A phenylalanine on a surface loop of thioredoxin from Bacillales was the most distinctive residue of the site addressed here, flanked by a leucine and a helical stretch bearing a glutamate. The binder was an 85-residue miniprotein. All structures and binding outcomes below came from a structure prediction model, and none was measured.

Target sequence: MKKLTLLSEVKDHVETNPVSLLFIKMANCGVCDATLEKTVQLLQSYPEIPAGVVSIEDTPSLAGEWLVFTAPTILLFMEGKEVHRQSRIVVFGELENALHRAKKVSTE

Starting binder: QEVRFEEDPEGRDARLRLPVRVGGRTATVYARAQRDPDTGLFLVRFGAPLFANGLPVPIAEDVVEVRREELLAAVRAFIDEVERQ

Modelled complex:
């Protein structure tokens, strides 16, 4: 998963890919790290979906840009629009359903 | 103070950013509205962070789904909740 540190990099990731995943974390967050590991494992089944990880400490302007105030937060974008969001406790069944739908639309 | 959404130039959403006073402090209310083209309803996300140690801590959050004519009322309801914090 690509590490992003600048808001411009995050915007480019979201805006230039037909489908993209953004993982938002905090430093020193065990829940974030555990959730990230599971997300990486899930994404092995979706190699066509670019994914980036960003820390709120590196890019605090995320609060205003995408209303991200807690971690972990996972956002899924299609054509630059947010289509799926989960925060704090991730339900991976719902995340997988969202990834599957995004994959189908992007290949049609 | 006039409450107004500003549309994203690419048409992806509409956004609002408004300072609100909370017990002698100022919080910034953020709202982001996205229209569902199938239903015409707006999914509106609200947040009002204060910053502690450089990190945002929300004093209020909400998500509602409303008709276009209900957008401003939803904003006022969230502002009222923030002011009660």
């Amino acid at each position: 998963m690509k590490k992003l540190t600048l808001l411009s990099e995050v915007k480019d990731h979201v805006e230039t890919n037909p489908v993209s995943l953004l993982f938002i974390k905090m430093a020193n967050c065990g829940v974030c790290d555990a959730t990230l590991e599971k997300t990486v494992q899930l994404l092995q089944s979706y190699p066509e979906i670019p994914a980036g990880v960003v820390s709120i400490e590196d890019t605090p302007s995320l609060a205003g840009e995408w209303l991200v105030f807690t971690a972990p937060t996972i956002l899924l974008f299609m054509e630059g629009k947010e289509v799926h969001r989960q925060s704090r406790i991730v339900v991976f069944g719902e995340l997988e359903n969202a990834l599957h739908r995004a994959k189908k639309v992007s290949t049609e | 103070q006039e409450v107004r959404f500003e549309e994203d130039p690419e048409g992806r959403d509409a956004r609002l950013r408004l300072p609100v006073r909370v017990g002698g402090r100022t919080a910034t209310v953020y709202a982001r509205a996205q229209r569902d083209p199938d239903t015409g309803l707006f999914l509106v996300r609200f947040g009002a962070p204060l910053f502690a140690n450089g990190l945002p801590v929300p004093i209020a959050e909400d998500v509602v789904e409303v008709r276009r004519e209900e957008l401003l009322a939803a904003v006022r309801a969230f502002i009222d909740e923030v002011e009660r914090q």

That phenylalanine, target F69, lay against binder Y30, P49, P56 and P58. Nearby, binder R15 paired with target E65, while binder R32 and R45 reached across target L67 to E82. Each step made substitutions in the template, meaning the best design so far.

## Step 1: F46Y/L55Y

F46Y/L55Y made the design far less likely to bind, by the model. Binder L55 had rested on target I56 and E57, whereas F46 only grazed target L67. The variant could not be placed reliably. Tyrosine may have been too bulky at position 55, but neither substitution was tested alone.

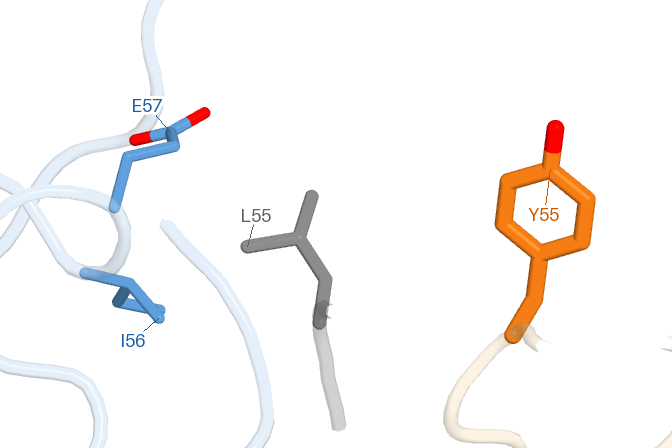
L55Y laid onto the earlier pose, with the old side chain gray, the new one orange, and target I56 and E57 blue. Only one of the repeated predictions is pictured each time, with dashes for its possible hydrogen bonds; a bond that most other predictions lack is treated as absent in the text.

## Step 2: P49A/F51W

With P49A/F51W, predicted binding became more likely, and this variant became the template. Binder A49 kept the proline's contact with target F69, although P56 lost its own. F51 had made no stable contact, but W51 reached target P60 and A63. The larger ring plausibly covered more nonpolar surface, though the gain belonged to the pair.

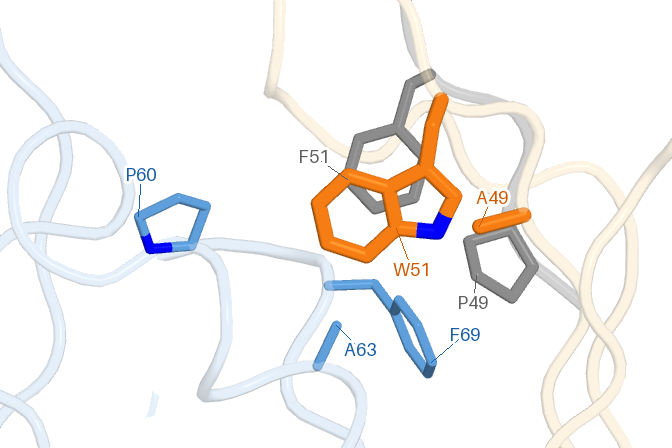
F51W and P49A with target P60, A63 and F69.

## Step 3: V3I/R32H

The model judged V3I/R32H more likely to bind, and both substitutions were carried forward. Binder position 3 made no lasting contact either way. R32 had lain on target L67 and formed a salt bridge with E82, but close to the positive R85; H32 only brushed target E65, W66 and L67. Binder P56 also regained target F69. Less crowding of positive charge may have helped, with binder R45 left to pair with E82.

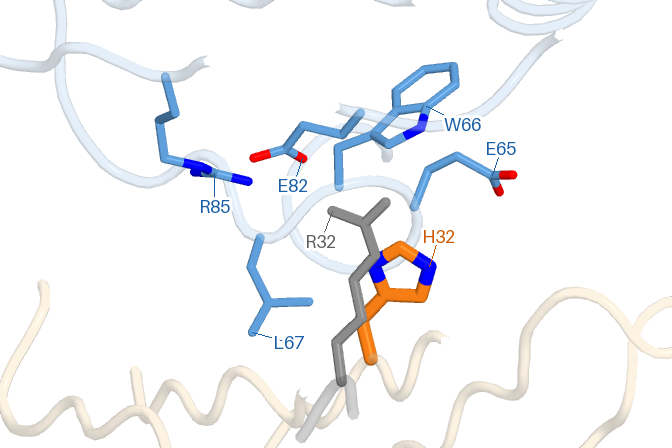
R32H with target E65, W66, L67, E82 and R85.

## Step 4: Y30L/P56I

Y30L/P56I sharply lowered the modelled likelihood of binding. Binder Y30 had spanned target A63, G64, L67 and F69, and P56 had touched I56 and F69. No dependable complex emerged. Both replacements were hydrophobic, suggesting that shape mattered at one or both positions.

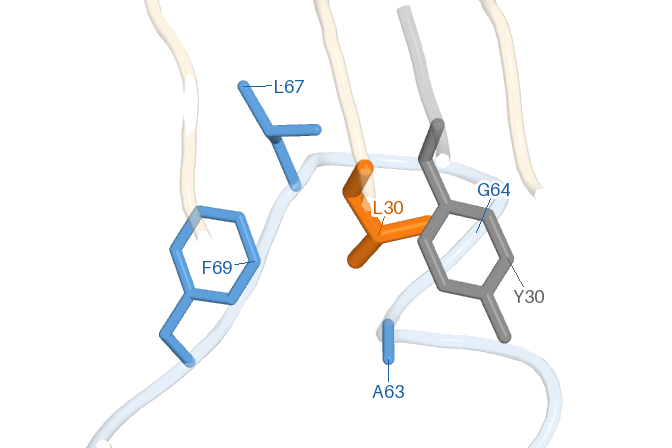
Y30L with target A63, G64, L67 and F69.

## Step 5: R12Y/P56R

After R12Y/P56R, binding was predicted to be far less likely. Tyrosine could not keep binder R12's salt bridge to target E15, and arginine put a charge where P56 had met the nonpolar target I56 and F69. Either could explain why the model found no convincing arrangement.

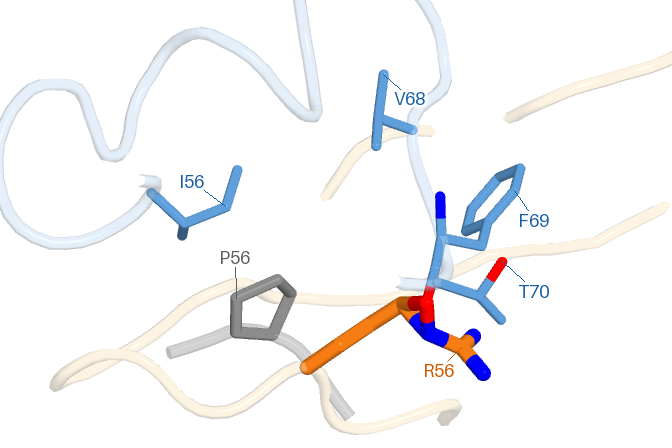
P56R with target I56, V68, F69 and T70.

## Step 6: D36T/R45K

D36T/R45K left the design much less likely to bind in the model. Binder T36 lost the aspartate's faint contact with target K81. K45 kept the salt bridge to target E82 and stayed near the like charge of R85, but lost arginine's packing against L67 and R85. Charge alone therefore seemed insufficient at position 45, although D36T may have contributed.

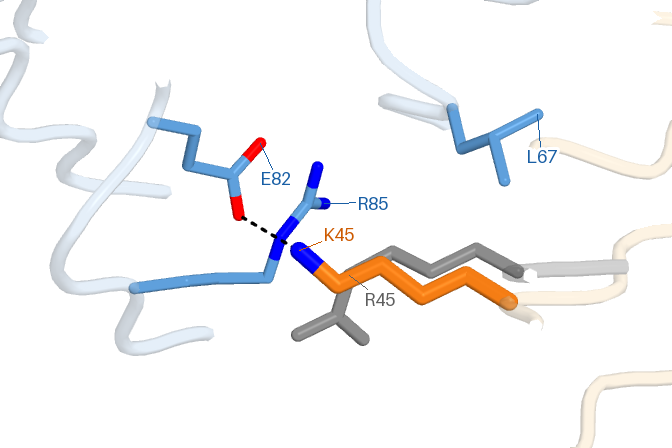
R45K with target L67, E82 and R85.

## Step 7: R15Q/A31I

The computed chance of binding fell steeply with R15Q/A31I. Binder R15 had held target E65 through packing, a salt bridge and a hydrogen bond to its backbone, while A31 scarcely met target L67. Neutral glutamine could not form that salt bridge, a possible cause, but the variant's placement was too uncertain to inspect.

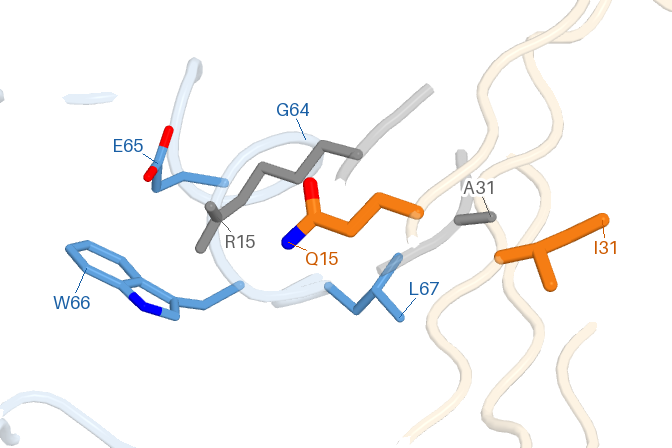
R15Q and A31I with target G64, E65, W66 and L67.

## Step 8: R15H/P56L

R15H/P56L was far less likely to bind, by the model, and gave no settled pose. Histidine, shorter and mostly uncharged, was probably a poor stand-in for binder R15 at target E65. Leucine simultaneously replaced the compact proline ring beside target I56 and F69, so the effects could not be separated.

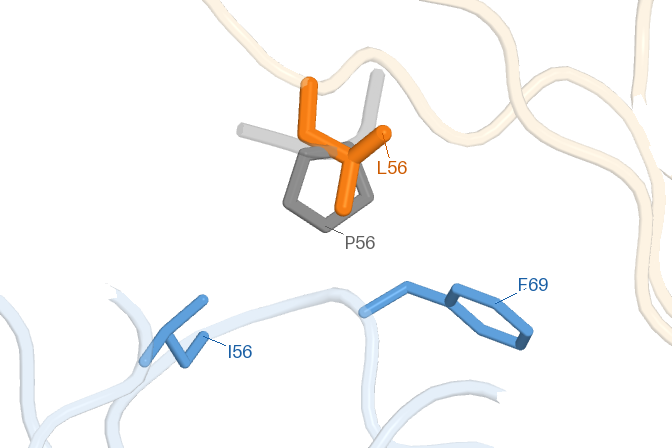
P56L laid onto the earlier pose, with target I56 and F69.

## Step 9: R15M/R45I

For R15M/R45I, the model made binding much less likely. The two binder arginines had paired with target E65 and E82, respectively. Nonpolar replacements could supply neither salt bridge, which may explain the absence of a reliable complex.

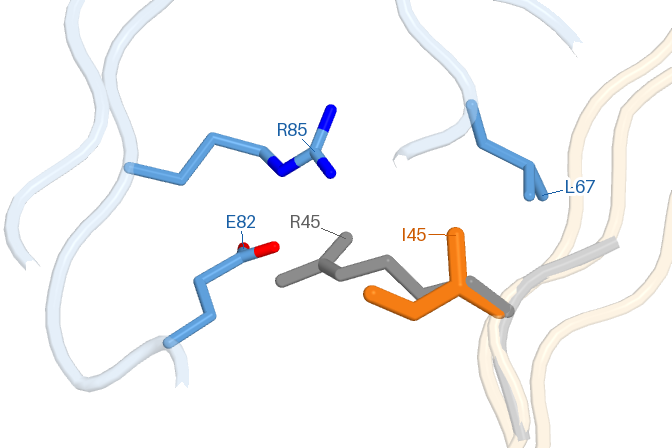
R45I laid onto the earlier pose, with target L67, E82 and R85.

## Step 10: R15I

R15I alone made predicted binding far less likely. Isoleucine's side chain offered target E65 neither a charge nor a hydrogen bond, and the binder could no longer be positioned with confidence. This step isolated position 15 as important in its own right.

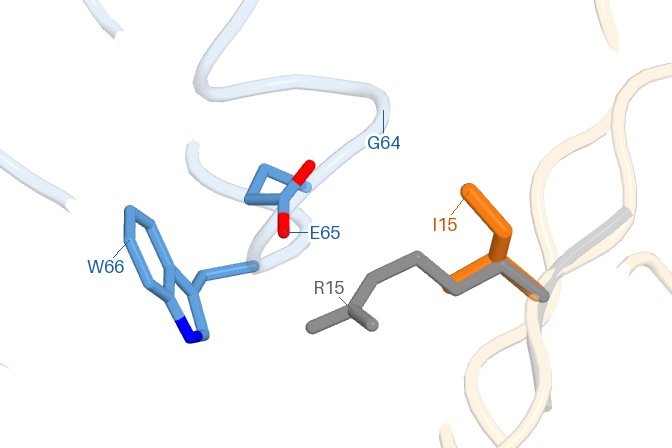
R15I laid onto the earlier pose, with target G64, E65 and W66.

## Step 11: A49M/P56K

A49M/P56K greatly reduced the modelled chance of binding. Binder A49 and P56 had both fitted against target F69, with P56 also meeting I56. Two long side chains, one charged, may have overfilled this space, though no trustworthy pose was available to confirm it.

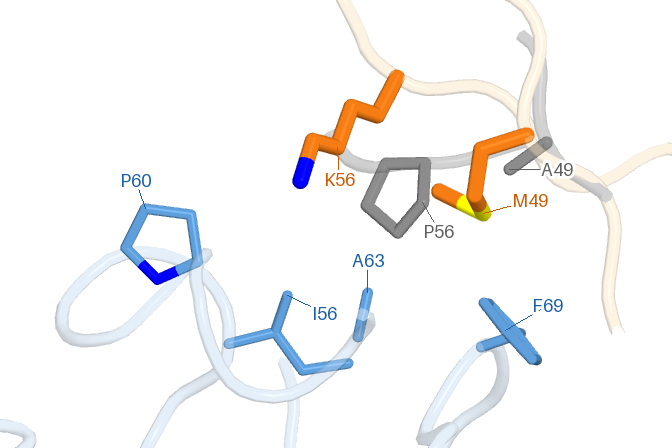
P56K and A49M with target I56, P60, A63 and F69.

## Step 12: P56R

On its own, P56R was much less likely to bind, by the model, and yielded no clear placement. It was thus enough to produce a loss like that of step 5 without R12Y. Target I56 and F69 apparently suited a small nonpolar ring, and proline's restraint on the binder backbone may also have mattered.

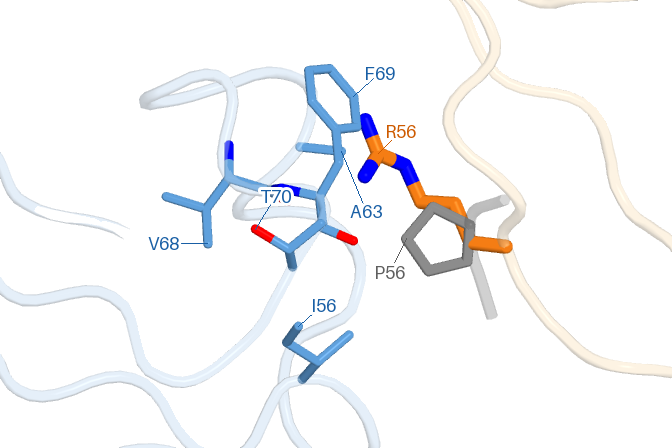
P56R laid onto the earlier pose, with target I56, A63, V68, F69 and T70.

## Step 13: R15M

The model rated R15M far less likely to bind. Binder M15 merely skimmed target E65, without the salt bridge or backbone hydrogen bond. Contacts also shifted farther away, with binder L55 leaving target E57 and P56 exchanging target I56 for A63. A long side chain without arginine's charged tip appeared inadequate.

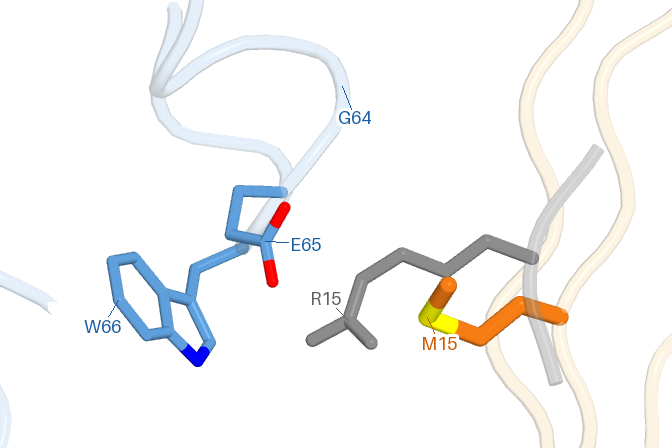
R15M with target G64, E65 and W66.

## Step 14: F46Q/P56N

With F46Q/P56N, the predicted likelihood of binding dropped heavily, and no pose was well supported. Asparagine brought a polar amide to the position facing target I56 and F69. Binder F46 had hardly touched target L67, so any cost of replacing it may have arisen within the binder's own fold.

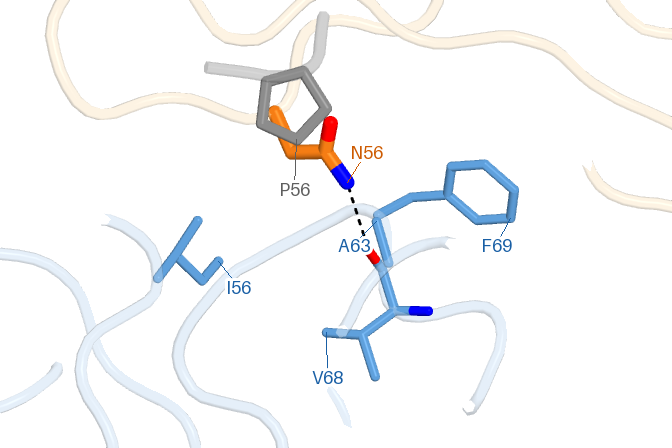
P56N with target I56, A63, V68 and F69.

## Step 15: R15K/H32N

R15K/H32N was less likely to bind in the model, a milder loss than with the other R15 variants. Binder K15 retained the salt bridge and backbone hydrogen bond to target E65, but not the packing. N32 also bonded to that backbone and leaned on target L67, while binder P56 lost target I56. Keeping the charge may have softened the loss, though N32's share was unknown.

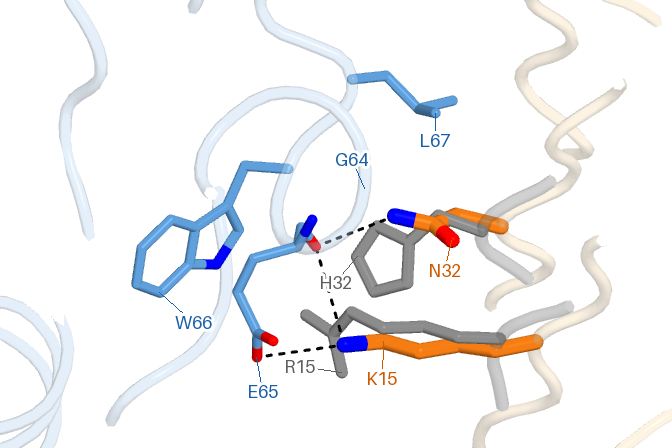
H32N and R15K with target G64, E65, W66 and L67.

## Step 16: P58L

P58L made the design more likely to bind, by the model, and entered the template. Binder L58 sat against target F69, as proline had, while R45 lost its salt bridge to target E82. The contacts did not explain the gain, though leucine may have fitted the aromatic ring more closely.

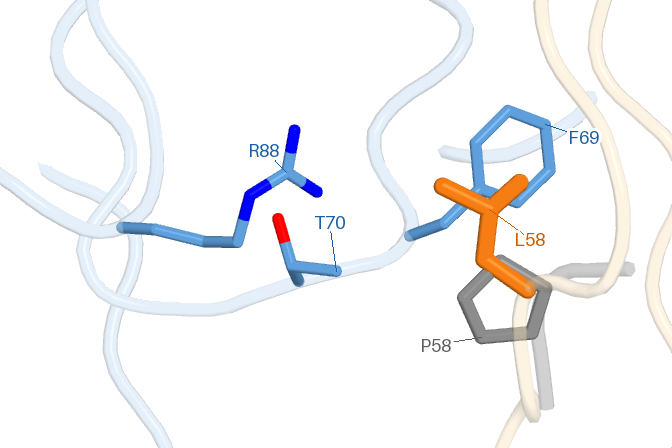
P58L with target F69, T70 and R88.

## Step 17: R45Y

Predicted binding became far less likely with R45Y, and the complex was poorly defined. In this template, binder R45 lay against target L67 and R85 without the E82 salt bridge. Its value therefore seemed to include a flexible fit that a rigid ring could not reproduce.

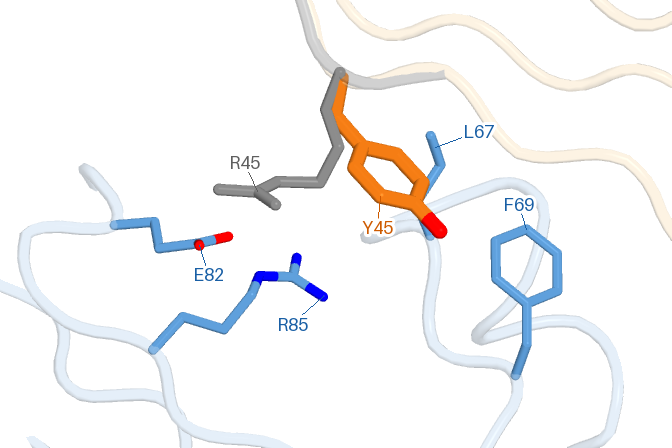
R45Y laid onto the earlier pose, with target L67, F69, E82 and R85.

## Step 18: R45S/E61D

R45S/E61D came out much less likely to bind in the model, so the template was kept. Binder R45 had covered target L67 and R85, and E61 had paired with target R88. The variant adopted a different pose, with binder S45 at target P60 and S61, and binder D61 at target A63 and G64. New hydrogen bonds there apparently did not compensate for the original arrangement.

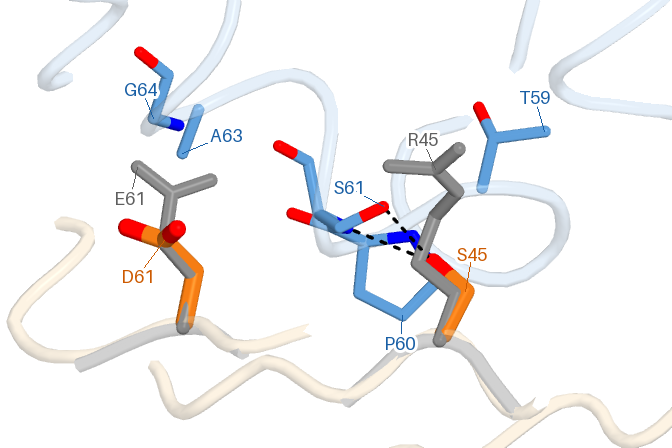
R45S and E61D, with the old binder laid onto the new pose beside target T59, P60, S61, A63 and G64.

## The resulting design

The best design came from step 16 and carried V3I/R32H/P49A/F51W/P58L. By the model, it was far more likely to bind than the starting binder, and its interface was confidently predicted.

Final binder: QEIRFEEDPEGRDARLRLPVRVGGRTATVYAHAQRDPDTGLFLVRFGAALWANGLPVLIAEDVVEVRREELLAAVRAFIDEVERQ

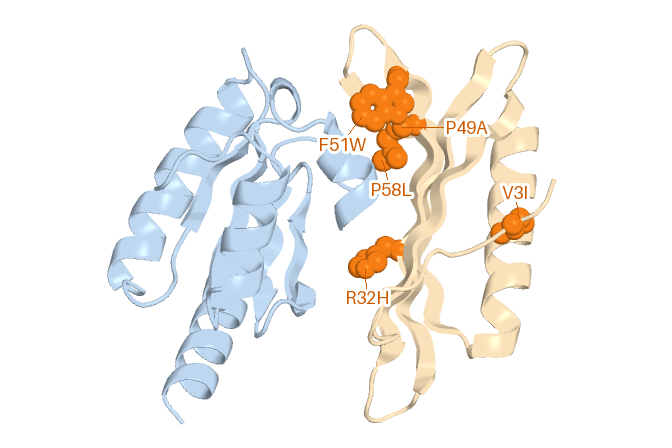
The final complex, with the target pale blue, the binder pale orange, and side chains that differ from the start as orange spheres.

The predictions favored a closely fitted nonpolar surround for target F69: tyrosine at binder position 30, a small residue at 49, proline at 56 and leucine at 58. Binder W51 extended this surface over target P60 and A63, and L55 over M26 and E57. Some of these preferences, including those at 30, 49, 51 and 55, rested only on paired substitutions.

Among charged positions, the model preferred binder arginine at 15 to grip target E65, and arginine at 45 to lie across target L67 and R85, while binder E61 supplied a partner for target R88. The changes to avoid, by these predictions, were removing the charge at 15, replacing the arginine at 45, putting a long or polar side chain at 56 and, more tentatively, crowding target R85 with another arginine at 32.